# Tuning a minibinder for a UPF0033 domain

The target is a UPF0033 domain-containing protein from a Deltaproteobacteria bacterium.

Target sequence: MGLFKAPPTEEQNTMRSWEVQLQDGTKLVVDNRLDCIGDVCPRPQLKLKKSIKGMDSGEVVEVLINHPPSLETLPVLCPEIGARHLETLMEPNLWKLYIRKD

Starting binder: MADSFFAFYIFNNEEEVEEMMRAMETEYENAERELKRMRRSGDDDDEDLEEFEKLYRQHRRNHKRWRRFLRRELREFRRERRRRRFRRAA

Computed backbone of the complex, before any changes:
């Protein structure tokens, strides 16, 4: 049983919220991170739906993606799962989507 | 429904359209492969598999719309290139 990949503790897995700066310079409090790097559609949609279900109203999740279709499919999904897409930030090799649970 | 995000796909030349076409085809192929893997392995619970299949069908319809759009864009760039290549110096 000592050969599992998941670390027993990650610094971020019990972390409280943190702040990120949006394109316009304003700050957004972020409560969760969802890593979808390397995932193919529709795996990110499933993961986002499950993440939102486990969150409290008003919490924000930062979703990491590296494939273009998620730029369209994740924001479109948000109303169906009781969430709102706030912003998408582009970085050199990935995008970050900020999504709040209603 | 997805109209607001097509604005992010501004193509400057036919190579950019061809690259997006290849990327979209690869994404669809990977999605189909993942669905088959999930069915075969049985590692995911029944609710996750059912939801994945539903989202996969929606993804397939969107992929067809994107393919049609990209093929139209490609034809327009190729038409313009042929016009420029046949133009003579005055």

Every structure and binding outcome described here is a computational prediction, not a measurement.

## 1. M38Q

Problem: What does M38Q, in the binder's first helix, do to the starting design?

Solution: The mutant is predicted to bind worse. Glutamine puts a polar amide where a flexible, greasy methionine was. Neither version docks convincingly, so no contact explains the drop, and the starting design remains the baseline.

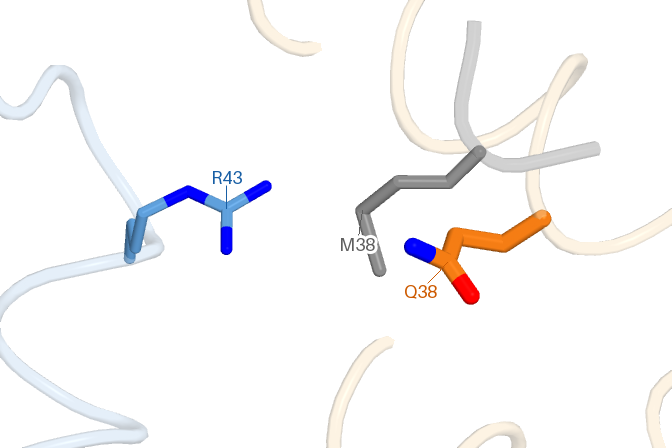
M38Q near target Arg43, with the old side chain in gray, the new one in orange and the target in blue. Here and below, any dashes link polar atoms that lie close in one sampled model; the discussion ignores those that don't recur across predictions.

## 2. A2K/E34I

Problem: How does the binder fare with A2K in its N-terminal loop and E34I in the first helix?

Solution: It underperforms in silico. The pair adds a positive charge and replaces an acid with a branched hydrocarbon. The binding mode stays uncertain, and neither mutation can be blamed individually.

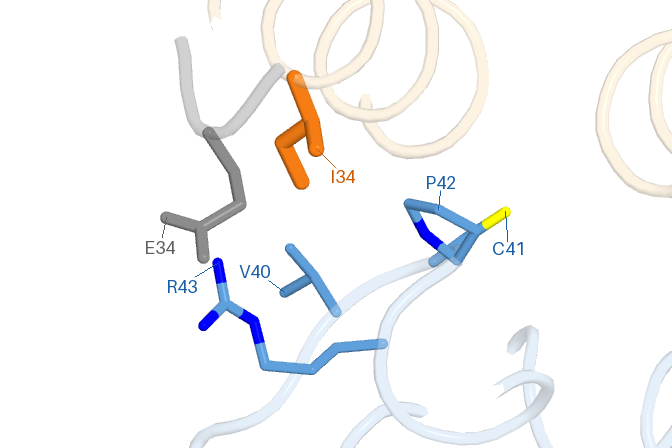
E34I with target Val40, Cys41, Pro42 and Arg43.

## 3. A31N/D44H

Problem: What comes of pairing A31N in the first helix with D44H in the loop between the helices?

Solution: Together they are expected to hurt. Asparagine generally suits a helix less well than alanine, and histidine removes the loop residue's negative charge. Without a reliable complex, either could be responsible.

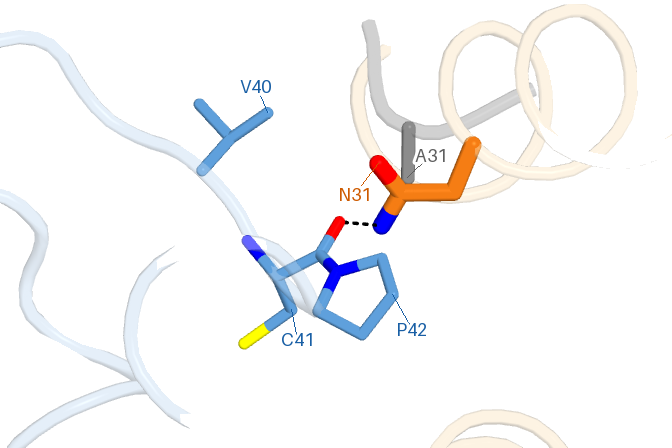
A31N beside target Val40, Cys41 and Pro42.

## 4. E27Y/E34Y

Problem: What if E27Y/E34Y turns two glutamates in the first helix into tyrosines?

Solution: Predicted binding is worse than the baseline's. Aromatic rings offer broad packing surfaces, but here they cost two negative charges, and the binder still finds no well-defined place on the target.

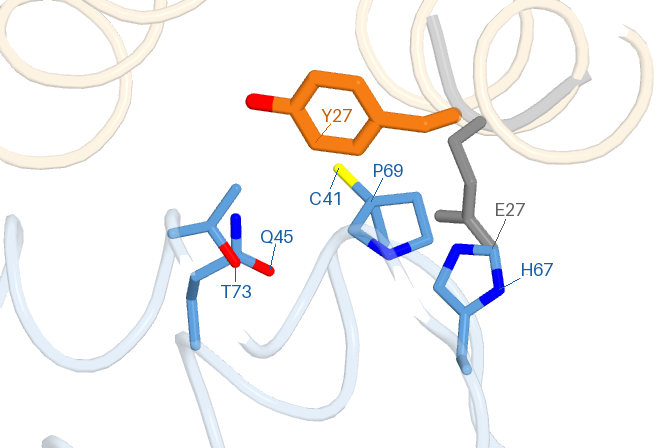
E27Y with target Cys41, Gln45, His67, Pro69 and Thr73, the old binder superimposed on the new pose.

## 5. F52K

Problem: How does the binder's second helix take to F52K?

Solution: This mutant underperforms in silico. A hydrophobic ring gives way to a flexible, positively charged chain. Losing a packing surface may matter, though both placements are too uncertain to show it.

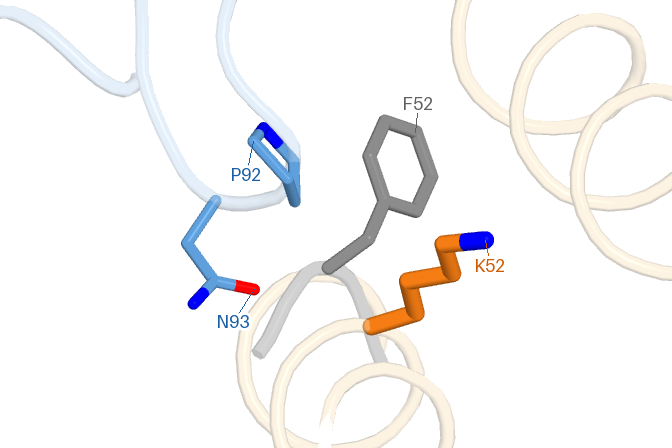
F52K with target Pro92 and Asn93, the old binder overlaid on the new pose.

## 6. Y9A

Problem: What is the effect of Y9A in the binder's N-terminal loop?

Solution: Predicted binding is about the same. Trimming tyrosine to a methyl group removes both ring and hydroxyl, but a tie between two unreliably docked designs says little about their value. The baseline keeps Tyr9.

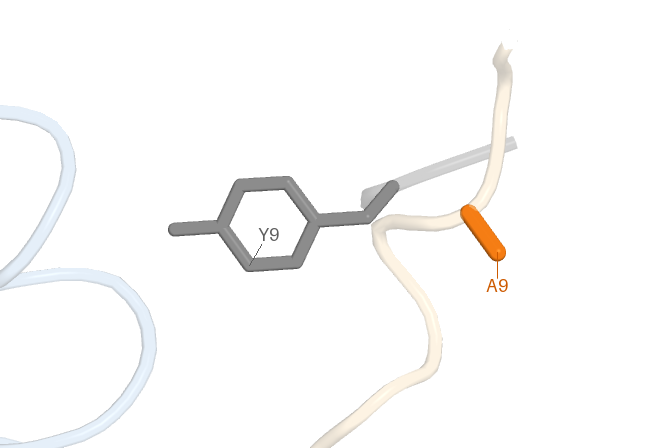
Y9A with the old binder aligned to the new pose and no target residue close enough to draw.

## 7. K36E

Problem: What follows from K36E, a charge reversal in the first helix?

Solution: The mutation is expected to make little difference. No dependable interface appears with either a positive or a negative side chain here, so Lys36 stays.

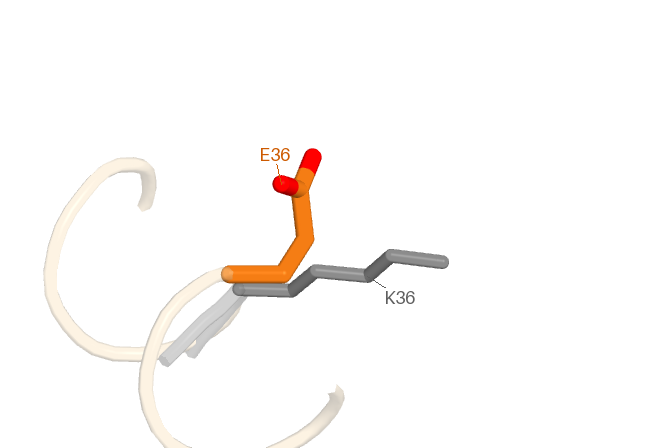
K36E, with no target residue near enough to show.

## 8. A31K

Problem: How does A31K, in the first helix, compare with the baseline?

Solution: It is predicted to bind worse. Lysine is comfortable in helices but far longer than alanine, and charged. Both mutants that enlarge this residue fall behind, which may reflect a preference for something small, although no trustworthy contacts confirm that.

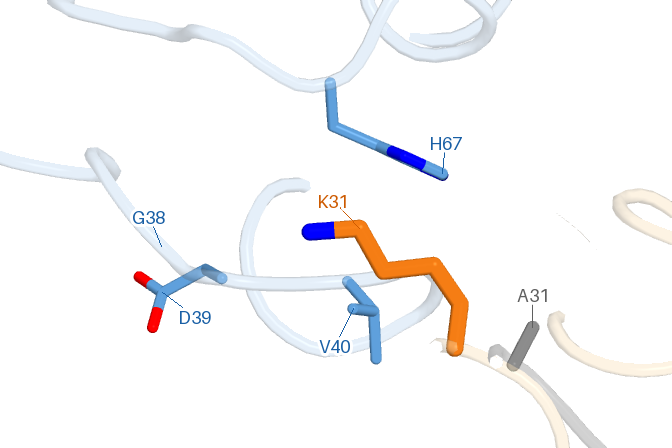
A31K with target Gly38, Asp39, Val40 and His67, the old binder superimposed on the new pose.

## 9. E34Q

Problem: What happens when E34Q swaps an acid in the first helix for its amide?

Solution: The swap is expected to hurt. Glutamine keeps roughly the size and shape of glutamate while dropping its charge. That suggests the charge is useful, even though the docking is too uncertain to identify a partner.

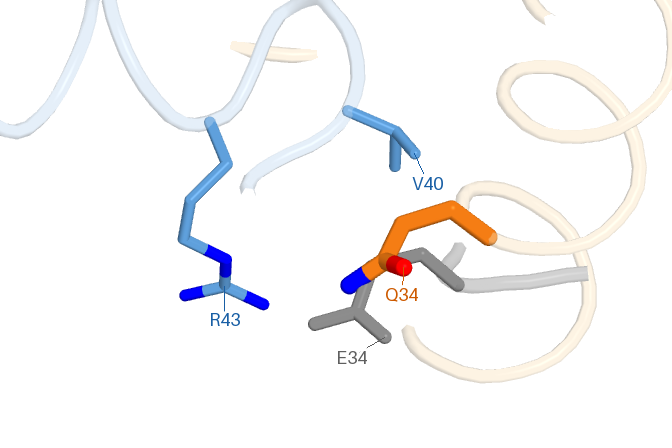
E34Q near target Val40 and Arg43.

## 10. F5H/M38Q

Problem: Where does the binder stand with F5H in the N-terminal loop alongside M38Q in the first helix?

Solution: It underperforms the baseline in silico. Both mutations make hydrophobic residues more polar, and the complex remains poorly defined. Since M38Q also trails on its own, the result says little about histidine.

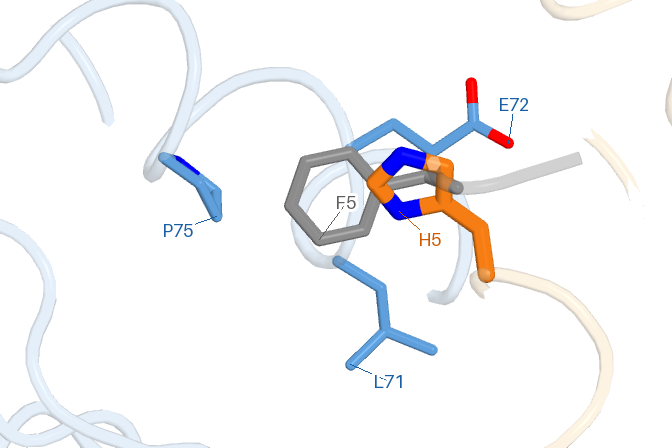
F5H with target Leu71, Glu72 and Pro75.

## 11. Y56R

Problem: What does Y56R do in the second helix?

Solution: The mutant performs about as well as the baseline in silico. Exchanging an aromatic ring for a long, positive side chain leaves the binding mode unresolved, and Tyr56 is retained.

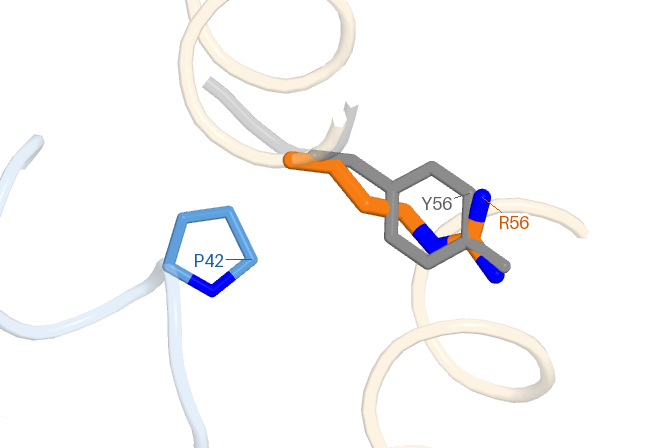
Y56R beside target Pro42.

## 12. E27L/F52V

Problem: What is the result of combining E27L in the first helix with F52V in the second?

Solution: The combination is predicted to bind worse. One site loses an acid, and the other trades a large ring for a small, branched side chain less suited to helices. No credible pose separates their effects, and the starting design is still the baseline.

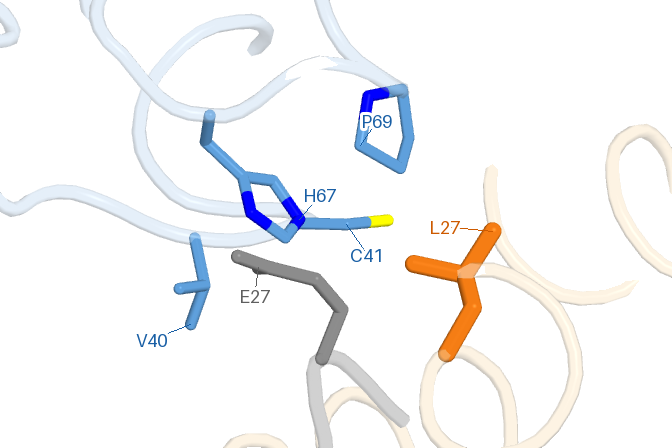
E27L with target Val40, Cys41, His67 and Pro69.

## 13. F5W/N30R

Problem: How does the binder respond to F5W in the N-terminal loop plus N30R in the first helix?

Solution: The mutant is predicted to bind far better and becomes the new baseline. Where the Phe5/Asn30 design has no settled position, this one docks with confidence. Binder Trp5 lies against target Pro68, Pro69, Leu71 and Glu72. Binder Arg30 hydrogen-bonds to the backbone of target Gly38 and rests against Val40, both in a loop.

Tryptophan's broad indole is a natural match for proline rings and leucine, while arginine has the reach to donate a hydrogen bond to an exposed backbone. Anchoring separate patches may be what fixes the orientation. Neither mutation is tested alone, so the credit belongs to the pair.

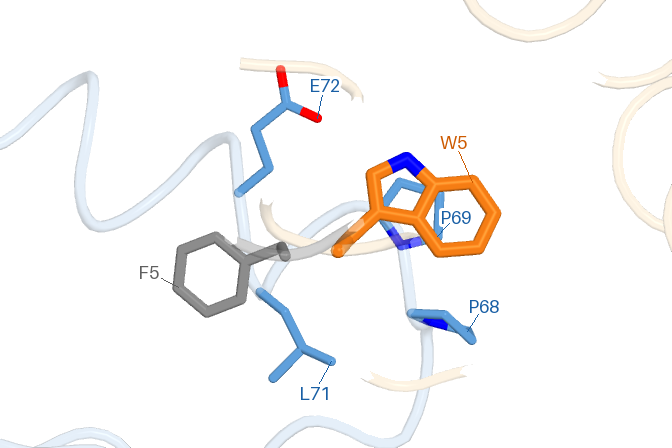
F5W with target Pro68, Pro69, Leu71 and Glu72, the old binder overlaid on the new pose.

## 14. F52S

Problem: On this baseline, what does F52S do in the second helix?

Solution: It is expected to hurt. Binder Phe52 covers target Pro42, Arg43 and Leu46, whereas the small, polar serine reaches only Pro42. Neighboring binder Glu51 also stops packing against target Lys49.

The first helix picks up packing, with binder Ala31 on target Cys41, Glu34 on Arg43 and Met38 on Pro42, but apparently too little to compensate. This patch seems to want a large hydrophobic side chain, consistent with the earlier lysine and valine mutants. Phe52 stays.

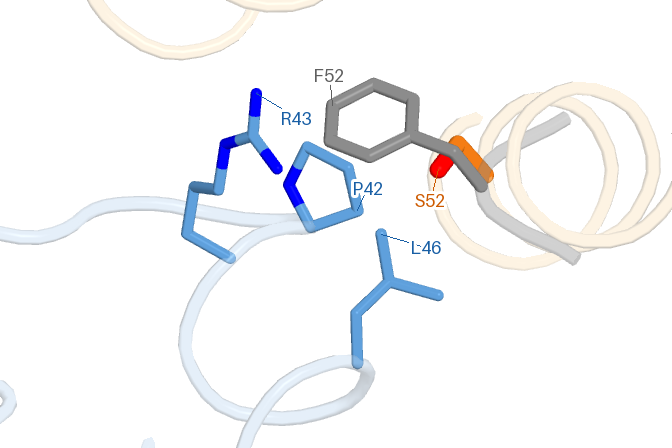
F52S with target Pro42, Arg43 and Leu46.

## 15. E34L

Problem: What does leucine bring to the first helix in E34L?

Solution: The mutant underperforms by a wide margin in silico. Binder Glu34 forms a salt bridge with target Arg43, while uncharged leucine hardly grazes it. Binder Phe52 loses its packing on Arg43 too, and a new backbone hydrogen bond between binder Trp5 and target Glu72 does not rescue the design.

The lost charge pairing is the likely cause. The earlier isoleucine, tyrosine and glutamine mutants fit that reading, since all remove this acid and all fall behind. The baseline keeps Glu34.

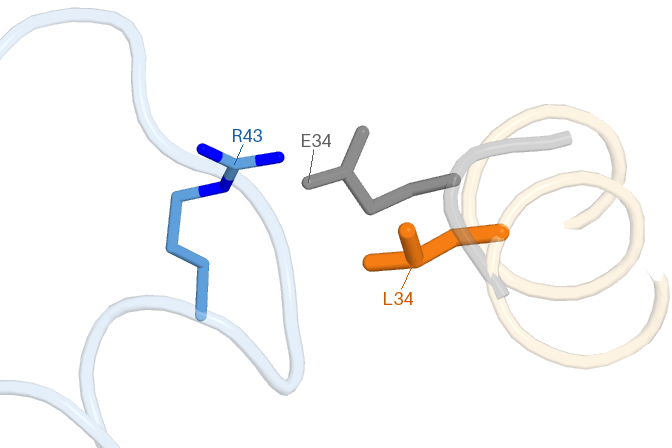
E34L next to target Arg43.

## 16. R65L

Problem: How does R65L, in the second helix, affect the complex?

Solution: Predicted binding becomes much worse. Binder Arg65 makes a salt bridge with target Glu72, and with leucine in its place the binder no longer docks reliably. Leucine cannot pair with a carboxylate, so this bridge, on a target residue that binder Trp5 also touches, probably helps hold the orientation. Arg65 is kept.

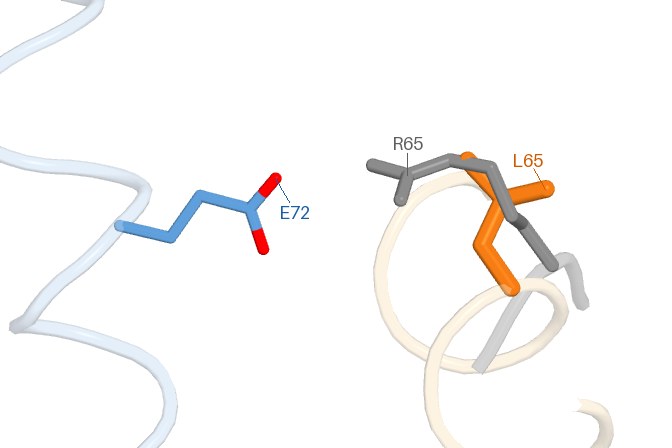
R65L with target Glu72.

## 17. E27D

Problem: What happens when E27D shortens an acid in the first helix by one carbon?

Solution: The mutant outperforms the baseline in silico and replaces it. Like the glutamate before it, binder Asp27 sits against target Val40 and His67 and hydrogen-bonds to His67. Elsewhere, binder Trp5 gains a backbone hydrogen bond to target Glu72.

The shorter, less flexible acid may let the binder settle more snugly while preserving the histidine contact. Still, the contacts do not fully explain the gain: those at position 27 are unchanged, and the same Trp5 bond appears in E34L.

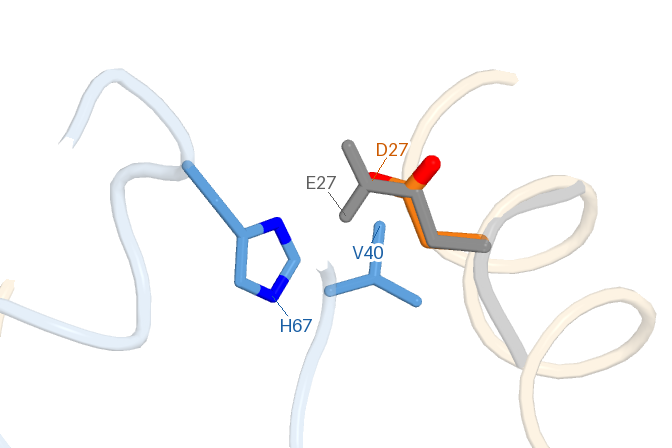
E27D with target Val40 and His67.

## The overall best design

The best design carries F5W/E27D/N30R. It has a confidently modelled interface and is predicted to bind far better than the starting binder.

Final binder: MADSWFAFYIFNNEEEVEEMMRAMETDYERAERELKRMRRSGDDDDEDLEEFEKLYRQHRRNHKRWRRFLRRELREFRRERRRRRFRRAA

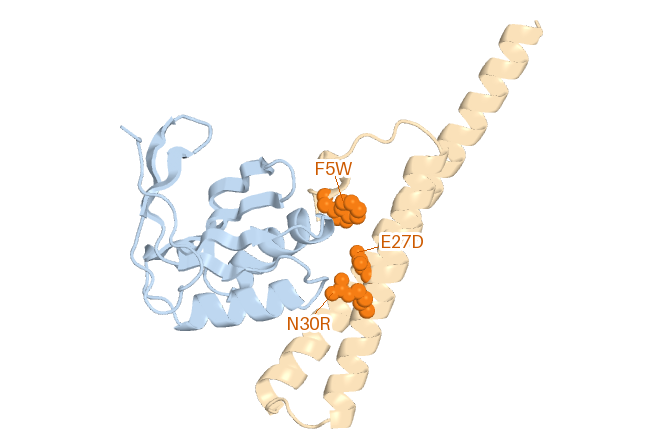
The whole final complex, with the target in pale blue, the binder in pale orange and the side chains that differ from the start as orange spheres.

## What this target wants from a binder

The predictions favor large hydrophobic side chains over the target's proline-rich patches. Binder Trp5 covers target Pro68 and Pro69, with Phe8 on Leu71, Tyr9 on Pro68 and Trp66 on Pro69, Glu72 and Thr73. Binder Phe52, Leu55 and Tyr56 gather around target Pro42, with Leu55 also reaching Leu46.

They also favor matched polar partners: an acid at binder position 34 for target Arg43, arginine at 65 for Glu72, and a short acid at 27 for His67. Arginine at 30 engages the target's Gly38 backbone, though its benefit is seen only together with Trp5. Binder Glu47, Asp48 and Glu51 form modelled salt bridges with target Lys53, Lys50 and Lys49, respectively, but are not tested by mutation.

The changes to avoid, according to the predictions, are replacing the charges at binder positions 34 and 65 with hydrophobic groups, and making position 52 small or polar. Binder Arg37 and Lys54 sit near like charges on target Arg43 and Lys49, and whether relieving that would help remains open.